The target was coiled-coil domain-containing protein 167 isoform X4 from Pogona vitticeps.

Target sequence: MSEKRQDSLSVAQQVDHLEDKLLHCREALEDIDFKLRREDLTLKRRESLEKQKSLLAMQAEAYACNRYERSGKYEAVRGQLTLI

Starting nanobody, numbered sequentially: EVQLVESGGGLVQPGGSLRLSCAASGVTLRRAPAGWFRQAPGKGREFVATHSIRGGVVRTNYADSVKGRFTISRDNAGNSVYLQMNSLRAEDTAVYYCLFARVGPSGGGIVYEYWGQGTQVTVSS

Modelled complex:
Amino acid sequence: MSEKRQDSLSVAQQVDHLEDKLLHCREALEDIDFKLRREDLTLKRRESLEKQKSLLAMQAEAYACNRYERSGKYEAVRGQLTLI
Amino acid sequence: EVQLVESGGGLVQPGGSLRLSCAASGVTLRRAPAGWFRQAPGKGREFVATHSIRGGVVRTNYADSVKGRFTISRDNAGNSVYLQMNSLRAEDTAVYYCLFARVGPSGGGIVYEYWGQGTQVTVSS
């Protein structure tokens, strides 16, 4: 019983950490989008920024997918173990 | 060990179609973002398409240059990702790489990127 509560709290802490990482990625993506609005970009610089954006967007989605997955584990432990 | 193997590349005439496959082993891609980048000669790798499943919802994104012509999909098991390429043009000539991104197990918040070897697509008369 108490170990399940500790595991749930550990999962909750992991979810909070992933939310922080996701927020950071989203802020960095906004910075890249701001830079992409500049009218004086060379083609080379635009291509570099678009690549950075695309990879960072995949990183953000990896955090979002993982956060959802860990949240599902938390519910399974709490609500049961009904799915097992 | 995670391993990605691309297949389906080749030579095709303009207006033709190809279907690329990427098979993953050592990991399930079911929920993680996976996708395709490409690299034309003398250029850096550029984004083509991504696929992920978050909360049961399929999420896709495409580069503007391929939107409406390319479709990314994933099999039900989540271990294979596909790129259907229709109405191919000379500028689609490139090595196509599949990629997925996964948060590491340590909880340290590191995202690992895994890349395939690439498959050549050549669009020429």

Every structure, and every gain, loss or lack of change described here, was computed rather than measured.

## Variant 1: Ser52Glu + Gly55Asn

In the binder's CDR2, Ser52 hydrogen-bonded to and packed against target Glu61, while Gly55 grazed target Tyr68. The pair was predicted to impair binding severely. No reliable pose emerged, but a carboxylate beside Glu61 would probably be repelled.

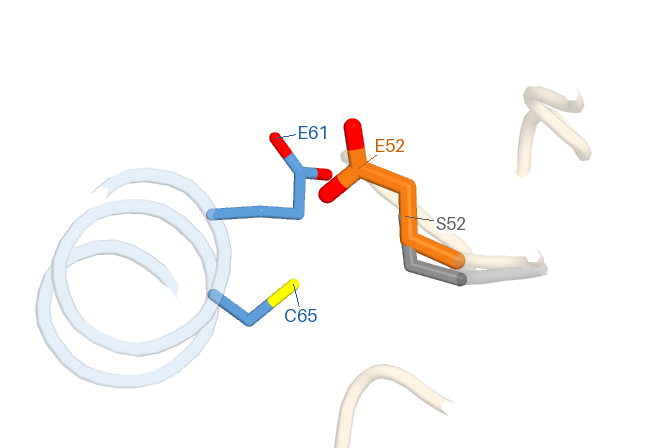
Ser52Glu overlaid on the starting pose near target Glu61 and Cys65, with the old side chain gray, the new one orange and target residues blue. Here and below, any dashes link polar atoms that lie close in one sampled model; the description keeps to bonds found in a majority of the models.

## Variant 2: Gly35Asp + Ala101Pro

Gly35 in CDR1 brushed target Met58, and Ala101 in CDR3 packed against it. This variant ranked far worse and could not be placed with confidence. Aspartate may have buried a charge beside the greasy methionine, or proline may have distorted CDR3.

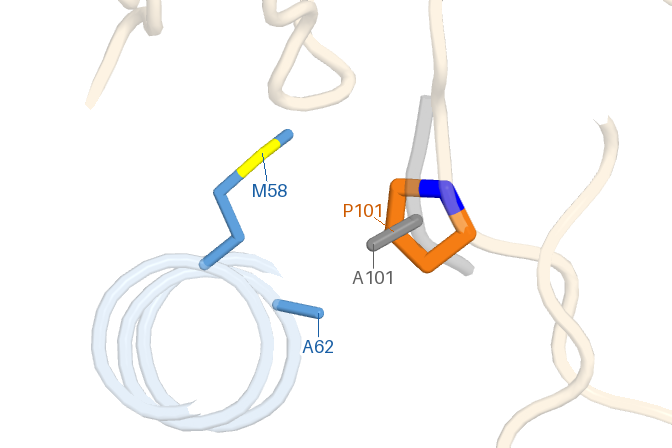
Ala101Pro overlaid on the starting pose near target Met58 and Ala62.

## Variant 3: Gly35Ile + Val111Gln

Gly35 lay at the edge of target Met58, while CDR3's Val111 rested on target Gln59, Ala62 and Tyr63. The mutations were predicted to be strongly deleterious, leaving the binding mode uncertain. Isoleucine perhaps lacked room, and polar glutamine may have suited the largely nonpolar patch poorly.

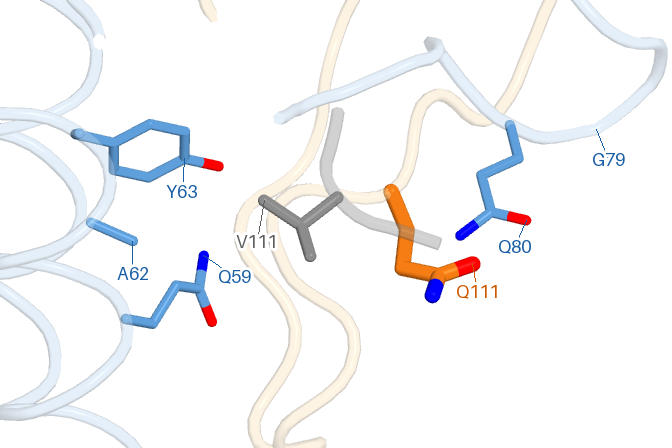
Val111Gln with target Gln59, Ala62, Tyr63, Gly79 and Gln80.

## Variant 4: Pro33Leu + Arg102Ser

Pro33 in CDR1 sat against target Glu61 and Ala62, and Arg102 in CDR3 only skimmed Ala62. The variant was predicted to bind much worse. Without a dependable pose, one possible explanation was the loss of proline's compact, loop-stiffening ring.

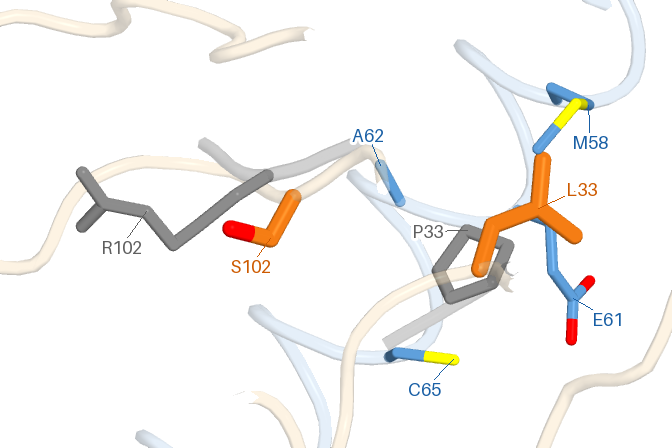
Pro33Leu + Arg102Ser overlaid on the starting pose near target Met58, Glu61, Ala62 and Cys65.

## Variant 5: Leu99Glu + Ala101Pro

Both original CDR3 residues packed against target Met58. Replacing them was predicted to be very harmful and gave no trustworthy complex. Glutamate would put a charge in a hydrophobic contact, although proline could also have been responsible.

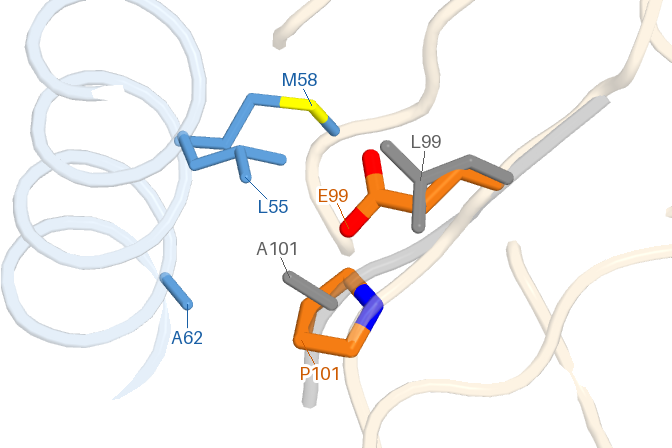
Leu99Glu + Ala101Pro overlaid on the starting pose near target Leu55, Met58 and Ala62.

## Variant 6: Gly107Pro + Gly109Leu

In CDR3, Gly107 lightly touched target His17, and Gly109 made a backbone hydrogen bond to target Tyr63. The pair was predicted to improve binding and became the current lead.

Leu109 kept that bond and added packing against target His17 and Leu18. The Pro107 backbone hydrogen-bonded to His17, and binder Ser106 gained contact with target Gln14. Extra nonpolar contact and a stiffer loop probably helped, though neither mutation was tested alone.

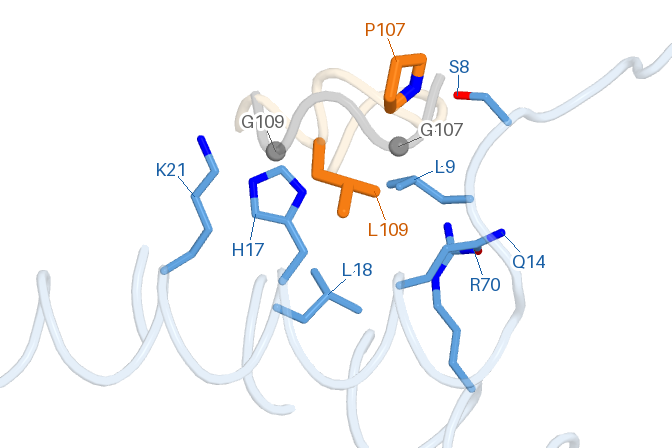
Gly107Pro + Gly109Leu with target residues including Gln14, His17, Leu18 and Lys21.

## Variant 7: Thr50Ser + Val103Leu

Thr50 in CDR2 packed against target Met58, and Val103 in CDR3 against target Ala62, Tyr63 and Asn66. The variant ranked worse than the current lead. Ser50, a methyl group smaller, made no stable contact. Leu103 traded Ala62 for target Leu18, and binder Pro107 lost its hydrogen bond, suggesting that the longer side chain shifted the loop.

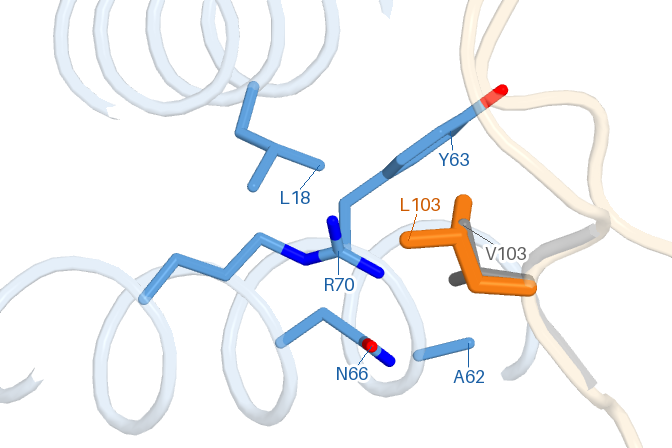
Val103Leu with target Leu18, Ala62, Tyr63, Asn66 and Arg70.

## Variant 8: Pro33Val + Gly35Ala

These CDR1 positions met one target helix, Pro33 at Glu61 and Ala62, and Gly35 marginally at Met58. Modest as they looked, the mutations were predicted to impair binding greatly. No convincing pose was found, and either proline's shape or glycine's small size may have been needed.

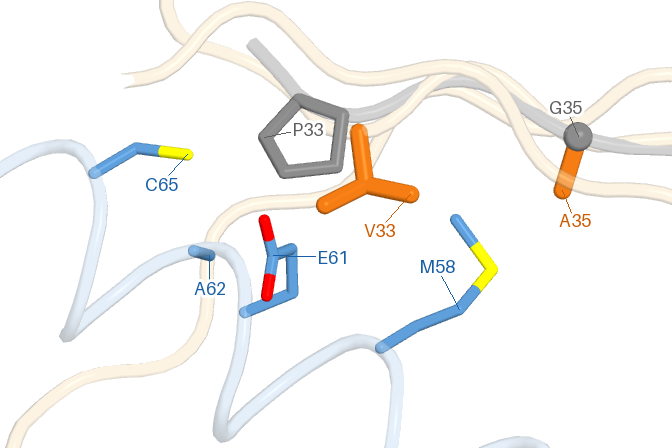
Pro33Val + Gly35Ala overlaid on the lead's pose near target Met58, Glu61, Ala62 and Cys65.

## Variant 9: Pro33Ile + Val103Glu

Pro33 and Val103 shared target Ala62, with the former also touching Glu61 and the latter Tyr63 and Asn66. A far worse ranking followed, with no settled pose. Beyond the loss of proline, burying glutamate against alanine and tyrosine was likely costly.

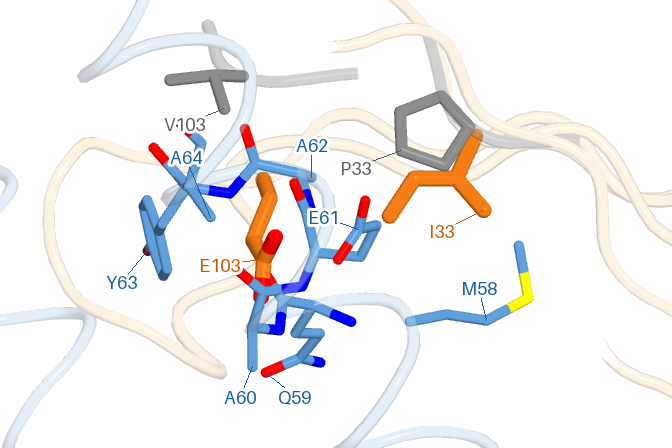
Pro33Ile + Val103Glu overlaid on the lead's pose along target Met58 to Ala64.

## Variant 10: Gly35Leu + Leu109Ile

Gly35 scarcely reached target Met58, whereas Leu109 packed against target His17 and Leu18 and bonded to Tyr63 through its backbone. This combination was predicted to bind far worse, and its placement was unreliable. Crowding at position 35 was plausible, as was a poor fit for isoleucine, which branches closer to the backbone than leucine.

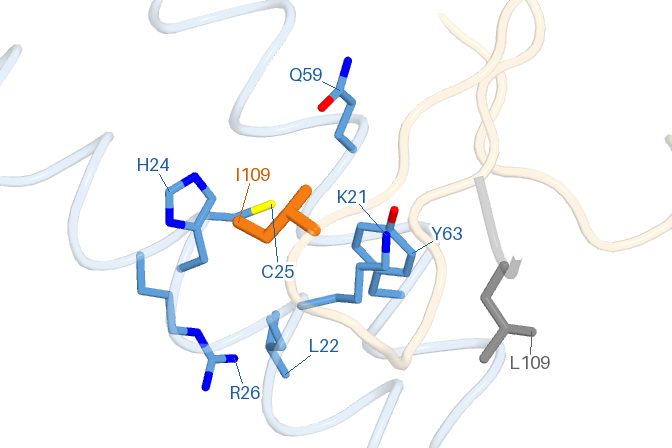
Leu109Ile overlaid on the lead's pose near target residues including Lys21, Leu22, Gln59 and Tyr63.

## Variant 11: Pro33Ile + Leu99Asn

Pro33 contacted target Glu61 and Ala62, and Leu99 leaned on target Met58. The changes were predicted to be highly deleterious and yielded no credible pose. Asparagine, like glutamate earlier, would be a poor partner for methionine, but the proline substitution confounded that reading.

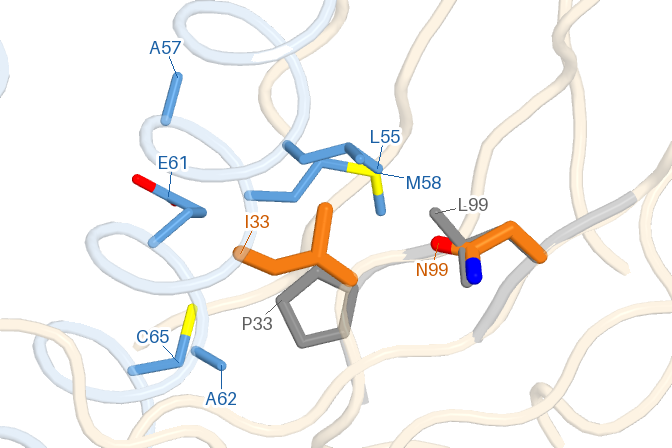
Pro33Ile + Leu99Asn overlaid on the lead's pose near target residues including Met58, Glu61 and Ala62.

## Variant 12: Ala101Lys + Leu109Val

In the current lead, Ala101 only brushed target Met58 and Ala62, while Leu109 engaged target His17, Leu18 and Tyr63. The variant ranked much worse, with its pose unresolved. Lysine may have been too long and charged for its site, and valine may have fitted less well than leucine.

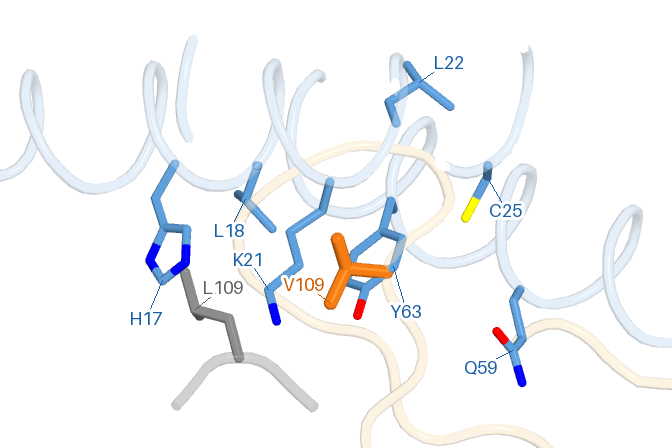
Leu109Val overlaid on the lead's pose near target residues including His17, Leu18, Lys21 and Tyr63.

## Variant 13: Ala101Val + Gly108Ser

Both CDR3 residues made only glancing contacts, Ala101 with target Met58 and Ala62, and Gly108 with target His17 and Lys21. The pair was predicted to be beneficial and was carried forward as the current lead.

Val101 packed against target Met58 and Gln59, Ser108 just grazed Lys21, and binder Leu109 gained packing on Lys21. However, the binder lost the Pro107 hydrogen bond, the Ser106 contact with Gln14 and the Val111 contact with Ala62. Valine plausibly filled a small hydrophobic gap, although its effect could not be separated from serine's.

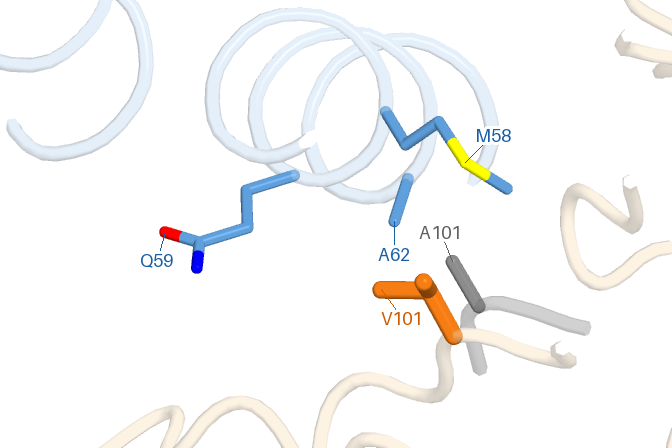
Ala101Val with target Met58, Gln59 and Ala62.

## Variant 14: Leu29Phe + Gly104Asp

Neither Leu29 in CDR1 nor Gly104 in CDR3 touched the target consistently. The mutations were predicted to be roughly neutral and were not kept. Phe29 made no steady contact and Asp104 barely reached target Arg70, so both probably lay outside the core interface.

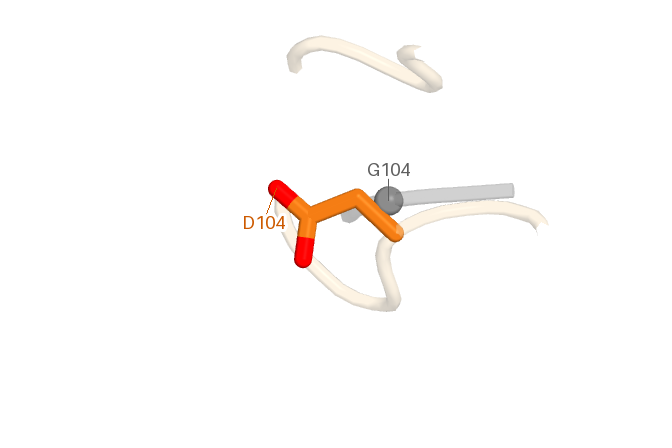
Gly104Asp, with no target residue close enough to be drawn.

## Variant 15: Pro33Leu + Leu109Thr

Pro33 lay against target Glu61 and Ala62, while Leu109 covered target His17, Leu18 and Lys21 and hydrogen-bonded to Tyr63. These substitutions were predicted to be severely harmful. The pose was uncertain, but losing proline's rigidity or leucine's nonpolar reach could explain the result.

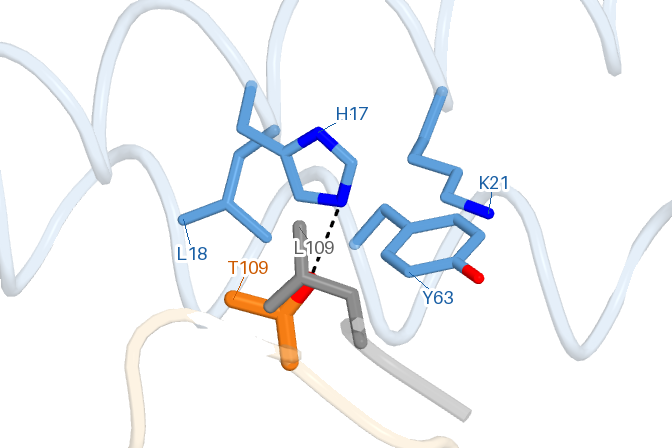
Leu109Thr with target His17, Leu18, Lys21 and Tyr63.

## Variant 16: Gly55Tyr + Leu109Ile

Gly55 skimmed target Tyr68, and Leu109 held target His17, Leu18, Lys21 and Tyr63. The variant was predicted to bind far worse than the current lead.

Tyr55 packed against target Tyr68 and Leu83. Ile109 touched His17, Leu18 and Tyr63 but lost the Lys21 packing and the backbone hydrogen bond. Binder Ser106 touched target Gln14 and hydrogen-bonded to Arg70, and Pro107 regained its bond to His17. With so many gains, the contacts did not readily explain the drop. Isoleucine's shape or the loss of a flexible glycine may have mattered more.

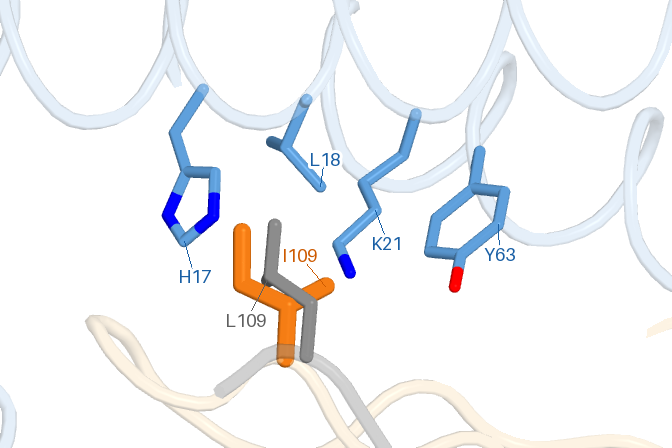
Leu109Ile with target His17, Leu18, Lys21 and Tyr63.

## Variant 17: Gly35Ser + Arg59Pro

Gly35 grazed target Met58, and CDR2's Arg59 formed a salt bridge with target Glu61. This pair ranked far worse.

Ser35 packed against Met58, but binder Phe37 and Thr50 no longer did. Pro59 made no steady contact, and binder Ser52 lost its hydrogen bond to Glu61. Elsewhere in CDR2, Ile53 reached target Cys65, while Val57 touched Ala64 and made a backbone hydrogen bond to Glu61. This rearrangement apparently did not repay the losses around Met58 and Glu61.

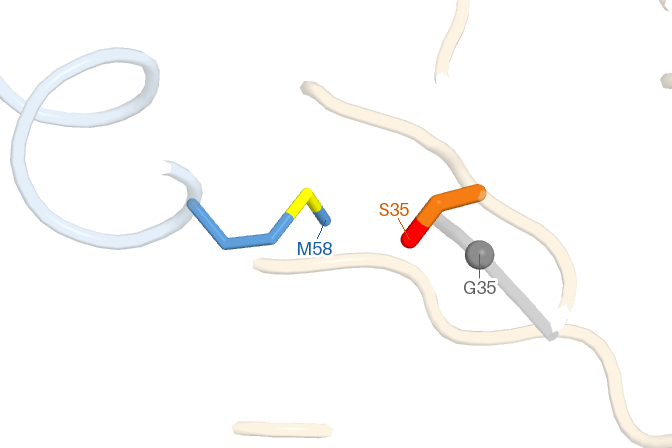
Gly35Ser with target Met58.

## What the predictions favor

The best design was variant 13, carrying Ala101Val + Gly107Pro + Gly108Ser + Gly109Leu. It ranked far better than the starting nanobody, and its modelled interface was moderately confident.

Final sequence: EVQLVESGGGLVQPGGSLRLSCAASGVTLRRAPAGWFRQAPGKGREFVATHSIRGGVVRTNYADSVKGRFTISRDNAGNSVYLQMNSLRAEDTAVYYCLFVRVGPSPSLIVYEYWGQGTQVTVSS

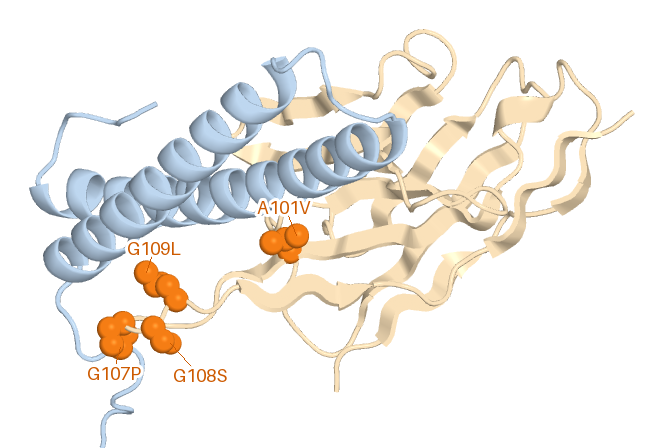
The final complex, with the target pale blue, the binder pale orange and the mutated side chains as orange spheres.

The predictions favored a largely nonpolar surround for target Met58, supplied by binder Phe37, Thr50, Leu99 and Val101. Framework Phe37, Phe47 and Trp115 covered target Ser54 and Leu55. Binder Pro33, Val103 and Val111 fitted compactly along the stretch from target Gln59 to Asn66, while Leu109 reached target His17, Leu18 and Lys21 and kept its backbone bond to Tyr63.

The target's acidic residues called for hydrogen-bond donors and positive charges: binder Ser52, Arg54 and Arg59 for Glu61, and Arg31 for Glu69. Arg54 did, however, sit near the like charges of target Arg26 and Arg67.

Every variant that replaced binder Pro33, Gly35 or Gly55, or exchanged Leu109 for a beta-branched residue, ranked far worse, though always alongside a second mutation. The predictions therefore favored keeping those residues, and avoiding charges against Met58 or an acid beside Glu61.